# Antibody Fv variants against ketosteroid isomerase

The target is ketosteroid isomerase from Sphingomonadaceae: MKSARELSLASLDAVKSRQRELWLSLFADDAIVEDPVGQSPFDPAGKGHRGHEAIGRFYDMVVAQNTTFEYRIREWYACGNEVASAATFVISNAHATNQQVDLIIIHKANDEGKLTSLRAFWTFPSAD

The starting Fv, numbered sequentially along each chain: VH: EVQLVQSGAEVKKPGASVKVSCKASGYTFTSVAIHWVRQAPGQGLEWIGYIKPKNGETTYRRKFQGRVTMTADTSTSTVYMELSSLRSEDTAVYYCARREAEIYTYAFHYWGQGTLVTVSS VL: DVQVTQSPSSLSASVGDRVTITCRSSQSSNHPYAPFFNSWYLHKPGKAPQLLIYELSKRASGVPDRFSGSGSGTDFTLTISSLQPEDFATYYCQQGHDNQRTFGQGTKVEIK

Backbone model:
Amino acid sequence: MKSARELSLASLDAVKSRQRELWLSLFADDAIVEDPVGQSPFDPAGKGHRGHEAIGRFYDMVVAQNTTFEYRIREWYACGNEVASAATFVISNAHATNQQVDLIIIHKANDEGKLTSLRAFWTFPSAD
Amino acid sequence: EVQLVQSGAEVKKPGASVKVSCKASGYTFTSVAIHWVRQAPGQGLEWIGYIKPKNGETTYRRKFQGRVTMTADTSTSTVYMELSSLRSEDTAVYYCARREAEIYTYAFHYWGQGTLVTVSS
Amino acid sequence: DVQVTQSPSSLSASVGDRVTITCRSSQSSNHPYAPFFNSWYLHKPGKAPQLLIYELSKRASGVPDRFSGSGSGTDFTLTISSLQPEDFATYYCQQGHDNQRTFGQGTKVEIK
Repeated sequence: MKSARELSLASLDAVKSRQRELWLSLFADDAIVEDPVGQSPFDPAGKGHRGHEAIGRFYDMVVAQNTTFEYRIREWYACGNEVASAATFVISNAHATNQQVDLIIIHKANDEGKLTSLRAFWTFPSAD
Repeated sequence: EVQLVQSGAEVKKPGASVKVSCKASGYTFTSVAIHWVRQAPGQGLEWIGYIKPKNGETTYRRKFQGRVTMTADTSTSTVYMELSSLRSEDTAVYYCARREAEIYTYAFHYWGQGTLVTVSS
Repeated sequence: DVQVTQSPSSLSASVGDRVTITCRSSQSSNHPYAPFFNSWYLHKPGKAPQLLIYELSKRASGVPDRFSGSGSGTDFTLTISSLQPEDFATYYCQQGHDNQRTFGQGTKVEIK
């Protein structure tokens, strides 16, 4: 059985390699992705992306726009079926080159080796 | 029917202060920041700063730091911009402006009609 | 501090001409998923500025489709596909950054 830590790295590696179906396969059927957590332009209701269909739409809206994605885990702690990671993403797309995003990510796994939750803590810049 | 209505033209001497008002209507006054932008004769648009009416938080362009003060009065839905130690270079039309509240943007969708401030001896 | 350089500073054109105005910023977006803090305004003497384009390429409400925006966060353009009599004005680009705004110097479009 893959641990939450192993699934966390597999998730980030699937994003890096742009393997949509591999990434989706890491999630349980009823899993939730919150990225970022709370209300945002990616999640106006702030309720998360639940299930493979909604998680796939999130991938298509956000992850698919990357031309490159790199990550570095600065620090992590695992407890039971969960891992909290302090990470830096380095992202290029049509609009940005090697831009850094610092965040906290919490992944939760079930006993079947699937992710049940992904929670990424970062915020969109203020647009006052 | 968002409206931003500004106070009338002002004539001031160098060294004085001017206080320009911007009365908002047609929306929830505390929902978005009010910005100020000016245009001196023969020159382009220049952003001055903003105030968030909800909590009074301000951000000013560095050039104006120490000379500009913005305040908001929620009871009258009015924002004020005060510019002190006036110089002839401060002669300009001053605009208040705001973004669309429902759009994630830095663009200004609504503008006041402008207030001419003339600084002369 | 961010600098936004707009070109040309002026141009002469006839009704029906295609007009292109460009801006270059010293800084791109601070965030990879919120990169489009670029906008364009039309300004006529005695009137308030009018928003034409926001988020690089989106037309504001009521703006005719002859106005279009394109480019990237550092190099972006406004195109008027067929200039009309009401389009003779000064045009400004703007970039937003860290809750601040920087305007280009302006481009005066004059009748030939």

All structures and binding outcomes here are predicted, not measured.

## Heavy-chain K54D

Heavy-chain Lys54, in CDR-H2, has no steady target contact. With aspartate there, the variant is predicted to bind about as well as the starting design, which remains the template. Asp54 makes no steady contact either, probably explaining why the charge reversal matters so little.

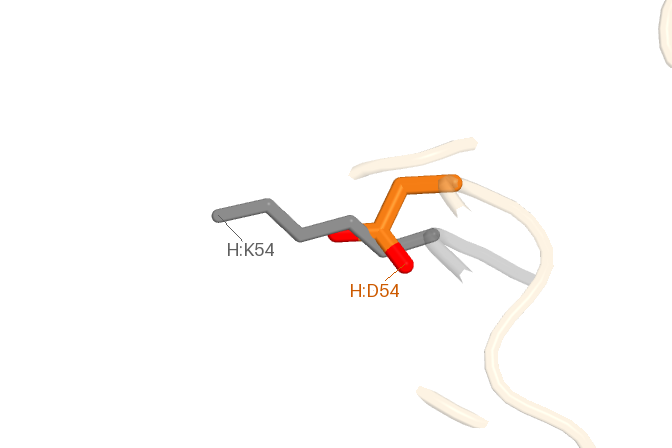
Heavy-chain K54D, with the old side chain gray and the new one orange; target residues, blue in close-ups, are too distant to appear. Each close-up shows one of several predicted models, with close polar atoms joined by dashes; a bond that most other predictions lack is treated as absent in the text.

## Heavy-chain H35Y

In CDR-H1, His35 hydrogen-bonds to the backbone of target Asp128. Tyrosine leaves predicted binding essentially unchanged and is not kept. It bonds to target Asp128 and the Ala127 backbone, but heavy-chain Lys52 loses its salt bridge to Asp128, so gains and losses may cancel.

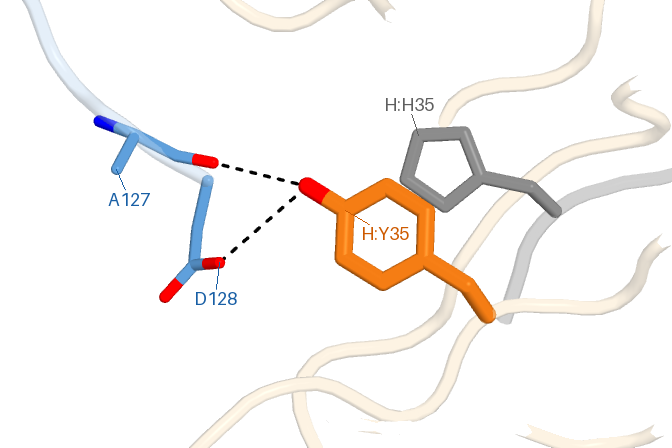
Heavy-chain H35Y beside target Ala127 and Asp128.

## Light-chain R101K

Arg101, in CDR-L3, only grazes target Asp128. The lysine variant is predicted to bind worse. It has no reliable bound pose, but since the charge is preserved, arginine's reach or hydrogen-bonding geometry may be what counts.

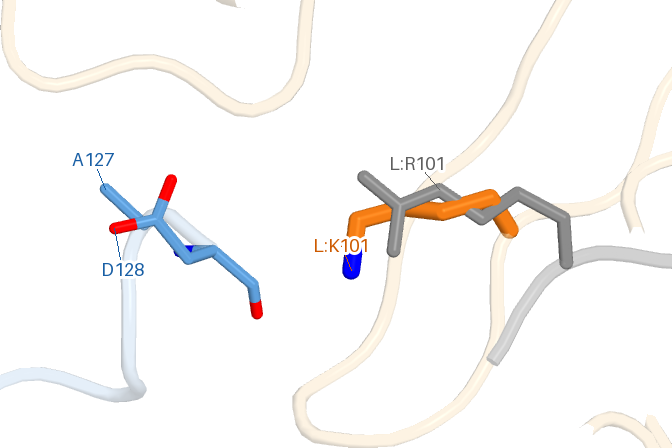
Light-chain R101K beside target Ala127 and Asp128.

## Heavy-chain Y50D + Y104D + light-chain S29G

Heavy-chain Tyr50 (CDR-H2) rests against target Asp128, and Tyr104 (CDR-H3) against target Pro41 and Ala127. Light-chain Ser29 (CDR-L1) brushes target Gln99. The combination is predicted to bind worse and cannot be placed with confidence. Trading rings for carboxylates near an acidic target residue is a plausible cause, though no single substitution can be blamed.

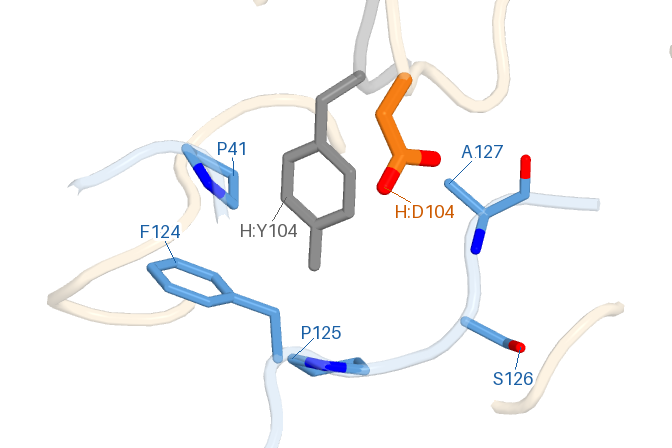
Heavy-chain Y104D laid onto the template's pose, with target Pro41 and Phe124 through Ala127.

## Light-chain H31F

His31, in CDR-L1, lies against target Trp122 and Pro125. With phenylalanine, the Fv is predicted to bind better and becomes the template. The new ring contacts target Trp122 and Phe124, an aromatic surface that probably favors it over the more polar imidazole.

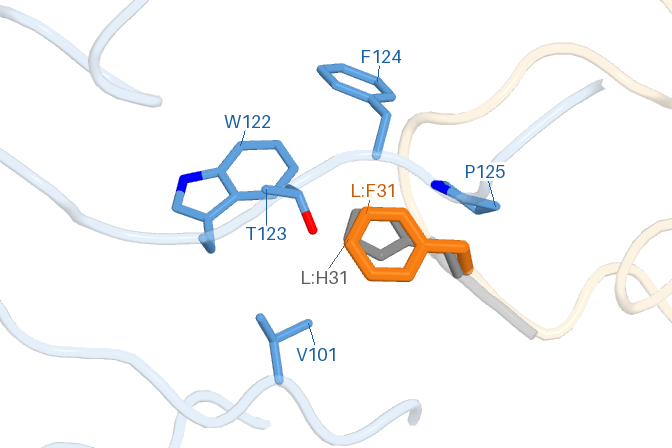
Light-chain H31F with target Val101 and Trp122 through Pro125.

## Light-chain N99G

Asn99, in CDR-L3, makes only glancing contact with target Ser126 and Asp128. Predicted binding is worse with glycine, which retains just a faint touch on Asp128. Removing the side chain may leave a gap or loosen the loop.

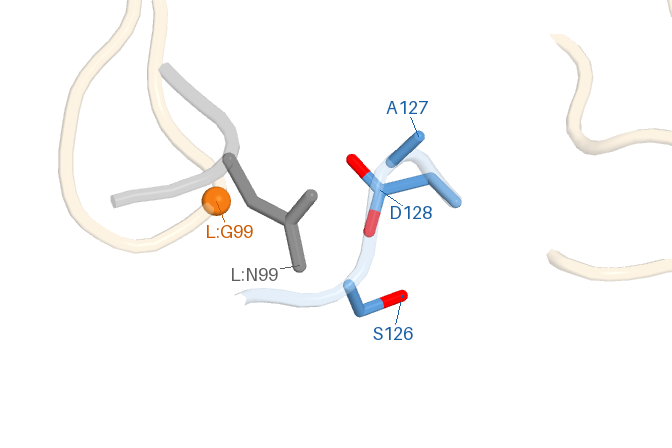
Light-chain N99G with target Ser126, Ala127 and Asp128.

## Heavy-chain R99M

Heavy-chain Arg99, in CDR-H3, scarcely reaches target Ala127 and Asp128. The methionine variant is predicted to bind far worse, and no dependable pose emerges. The direct contacts do not explain so large a drop; positive charge near the target's acidic end may matter even without close packing.

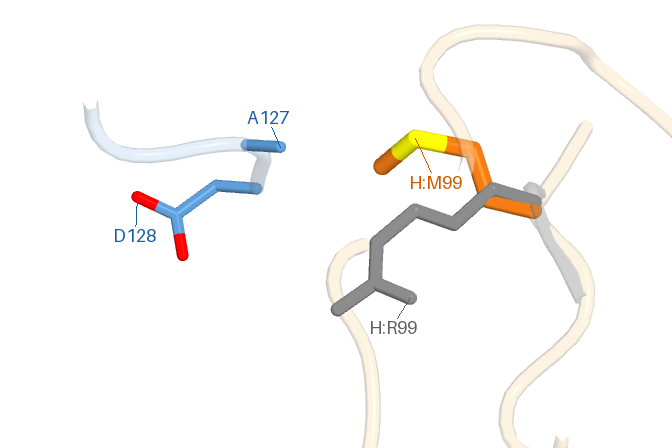
Heavy-chain R99M laid onto the template's pose, with target Ala127 and Asp128.

## Light-chain N99H

Histidine replaces light-chain Asn99, which skims target Ser126 and Asp128. This variant is predicted to bind far better and takes over as the template. His99 packs against target Ser126, and their backbones share a hydrogen bond. The ring may hold the two backbones in register, as glycine presumably cannot.

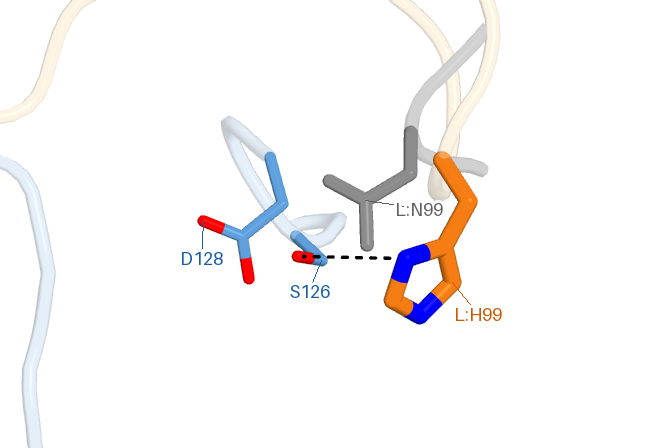
Light-chain N99H with target Ser126 and Asp128, the old binder laid onto the new pose.

## Light-chain P35Y

Pro35, in CDR-L1, sits against target His95. Tyrosine makes predicted binding far worse. It still meets His95, and light-chain Phe36 gains contact with target Phe124, but light-chain Asp98 loses its hold on target Pro125 and the Ser126 backbone. Replacing rigid proline with a bulky residue may disturb the neighboring loop.

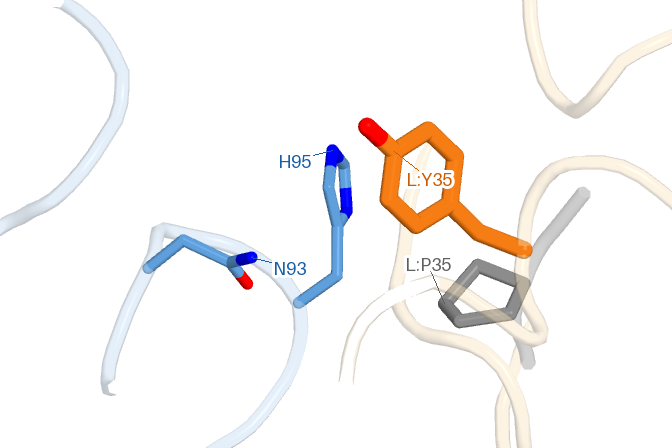
Light-chain P35Y with target Asn93 and His95.

## Heavy-chain R99L + Y104F + light-chain F31L

Heavy-chain Arg99 grazes target Ala127. Heavy-chain Tyr104 now covers target Gln39, Ser40, Pro41, Pro44 and Ala127, bonding to the Ala127 backbone, while light-chain Phe31 meets target Trp122 and Phe124. The variant is predicted to bind far worse and yields no trustworthy pose. A charge, a hydroxyl and an aromatic ring disappear together, and any of those losses could contribute.

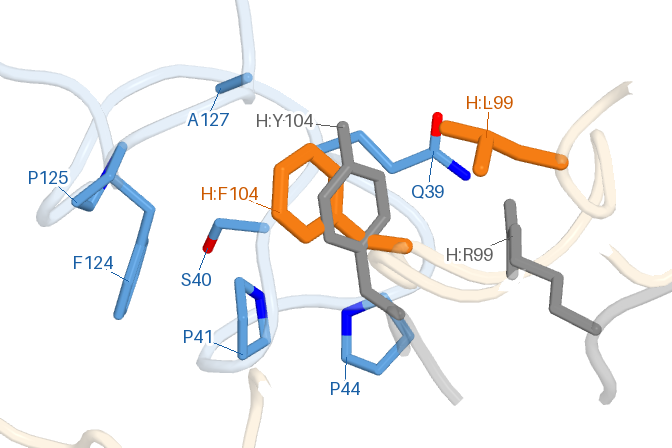
Heavy-chain R99L + Y104F with target Gln39 through Pro41, Pro44, Phe124, Pro125 and Ala127.

## Light-chain N30F + F37M + R101L

In CDR-L1, the Asn30 backbone bonds to target Gln99, and Phe37 rests on target Pro125. Light-chain Arg101 now bonds to the target backbone at Ala127 and Asp128. Binding is predicted to be far worse with these substitutions.

Light-chain Phe30 keeps the backbone bond, Met37 contacts target Ser126 instead, and Leu101 has no steady partner. Losing arginine's hydrogen bonds is a likely contributor, consistent with R101K, but is not isolated here.

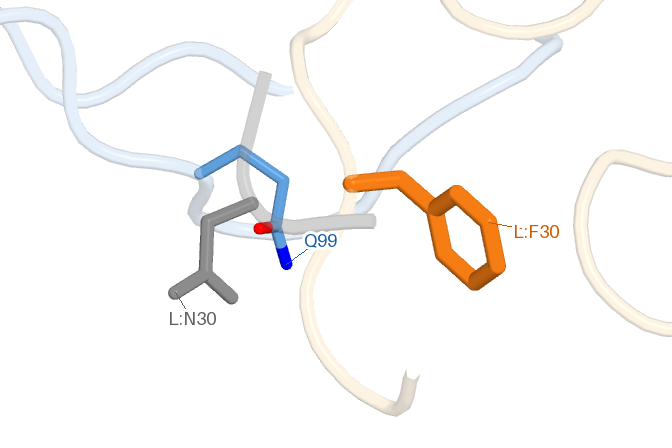
Light-chain N30F beside target Gln99.

## Light-chain Y33F

Tyr33, in CDR-L1, nestles among target Phe42, Trp122 and Phe124. Without its hydroxyl, the Fv is predicted to bind worse. Phenylalanine keeps those partners and adds target Val62, so the contacts do not explain the loss.

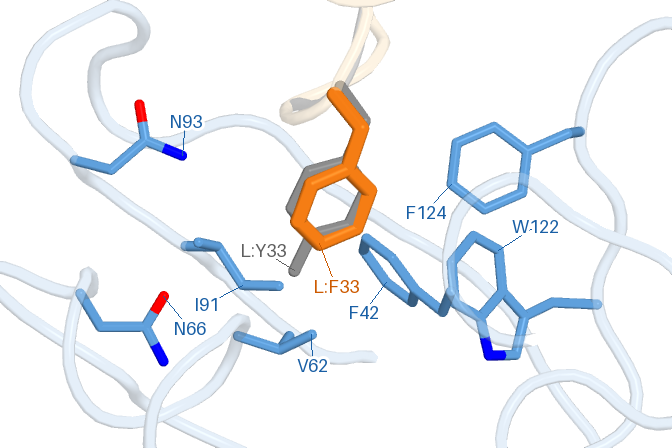
Light-chain Y33F with target Phe42, Val62, Asn66, Ile91, Asn93, Trp122 and Phe124.

## Heavy-chain T105I + light-chain Y33V + F37D

Heavy-chain Thr105 (CDR-H3) brushes target Ala127. Light-chain Tyr33 contacts the target's aromatic cluster, and light-chain Phe37 lies on target Pro125. The variant is predicted to bind far worse, with no convincing pose. Removing both rings and placing a charge beside a nonpolar proline probably undermines the packing, although the substitutions' effects cannot be separated.

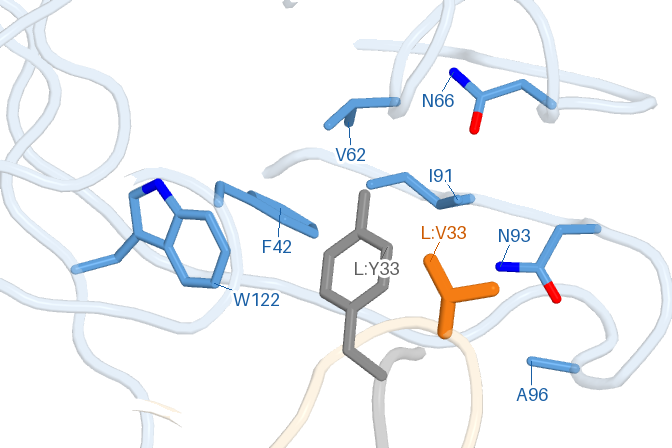
Light-chain Y33V laid onto the template's pose, with target residues including Phe42, Val62, Ile91 and Trp122.

## Heavy-chain Y104N

Heavy-chain Tyr104 spans the target's Pro41 loop and Ala127. Asparagine gives a variant predicted to bind far worse. The pose shifts, and Asn104 leaves that loop to touch target Ser126 and bond to the target backbone at Phe124, Pro125 and Ala127. Heavy-chain Tyr106 also loses target Pro125. The new hydrogen bonds apparently cannot replace the ring's broad packing.

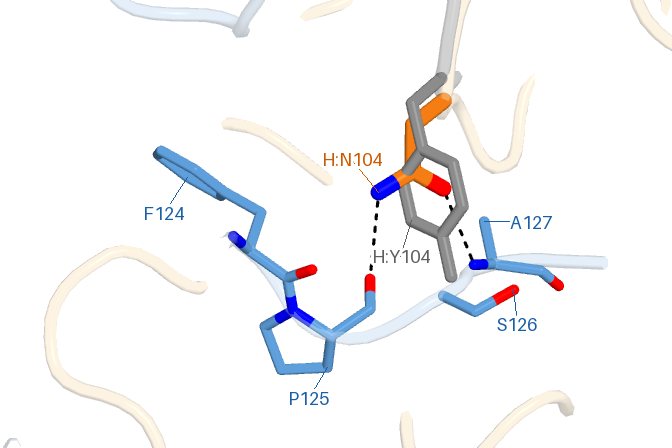
Heavy-chain Y104N with target Phe124 through Ala127, the old binder laid onto the new pose.

## Heavy-chain A33G + I103L + light-chain P35Y

Heavy-chain Ala33 (CDR-H1) has no steady target contact, Ile103 (CDR-H3) grazes target Pro44, and light-chain Pro35 sits against target His95. The combination is predicted to bind better and becomes the template.

Heavy-chain Gly33 and Leu103 lightly touch target Asp128 and Pro44, respectively, while light-chain Tyr35 keeps the His95 contact. Heavy-chain Arg99 replaces Lys52 in the salt bridge to Asp128, and light-chain Phe31 and Phe36 gain target Val101 and Phe124, respectively. Since P35Y alone fares far worse on the same template, one or both heavy-chain substitutions appear to compensate, perhaps by letting the target's end settle differently.

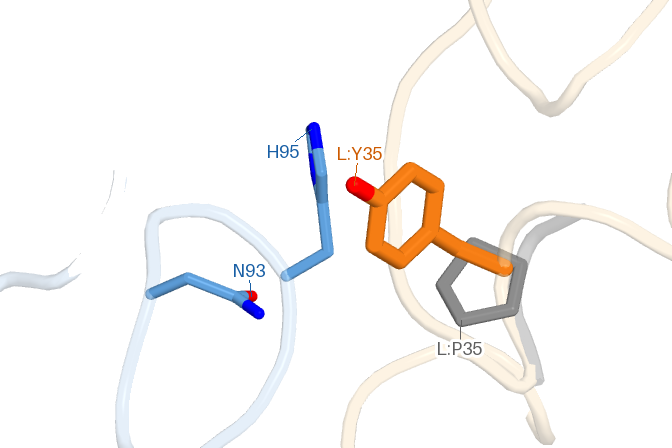
Light-chain P35Y in the combined variant, with target Asn93 and His95.

## Heavy-chain Y50F + R99L + light-chain R101S

Heavy-chain Tyr50 packs against target Asp128 and bonds to its backbone, heavy-chain Arg99 forms the salt bridge, and light-chain Arg101 bonds to the target Ala127 backbone. Predicted binding is far worse once all three are replaced. Heavy-chain Phe50 and Leu99 merely skim Ala127, light-chain Ser101 has no steady contact, and heavy-chain Tyr104 loses target Pro44 and Ala127. The likely cause is the collective loss of polar groups holding the target's end.

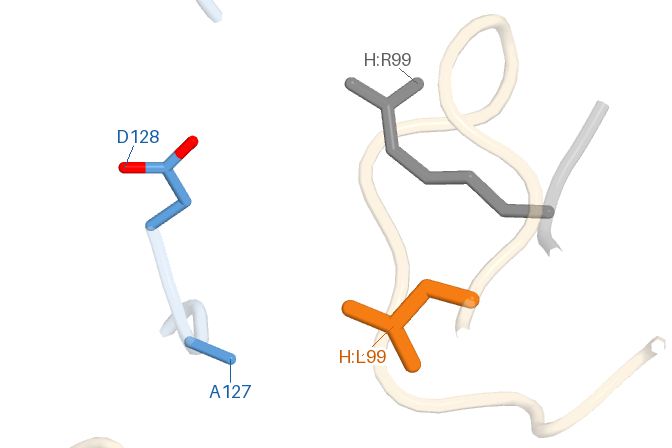
Heavy-chain R99L with target Ala127 and Asp128.

## Heavy-chain A33G + I103L + light-chain H31F + P35Y + N99H

The best design carries these substitutions and is predicted to bind far better than the start, with a confidently modelled interface.

Its sequence is: VH: EVQLVQSGAEVKKPGASVKVSCKASGYTFTSVGIHWVRQAPGQGLEWIGYIKPKNGETTYRRKFQGRVTMTADTSTSTVYMELSSLRSEDTAVYYCARREAELYTYAFHYWGQGTLVTVSS VL: DVQVTQSPSSLSASVGDRVTITCRSSQSSNFPYAYFFNSWYLHKPGKAPQLLIYELSKRASGVPDRFSGSGSGTDFTLTISSLQPEDFATYYCQQGHDHQRTFGQGTKVEIK

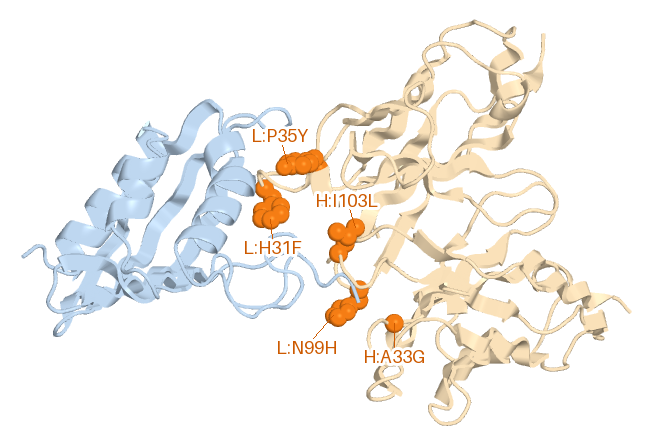
The final complex, with the target pale blue, the binder pale orange and side chains that differ from the start as orange spheres.

## What the predictions favor

The predictions favor aromatic CDR-L1 side chains against target Phe42, Trp122 and Phe124: phenylalanine at light-chain 31 and tyrosine, hydroxyl included, at 33. Light-chain Pro32, Phe36 and Phe37 extend this nonpolar surface. Heavy-chain 104 suits a tyrosine that bridges the target's Pro41 loop and Ala127.

The target's end, Ser126 through Asp128, calls for polar partners: histidine at light-chain 99 and arginine at both heavy-chain 99 and light-chain 101. Heavy-chain Tyr50 joins this network, though it is never varied alone.

The changes to avoid are shrinking the interface rings and replacing either arginine, even when its contacts look marginal or, at light-chain 101, when the charge is kept. Extra contacts alone do not ensure better predicted binding, and light-chain Tyr35 is favored only as part of the combination with heavy-chain A33G + I103L.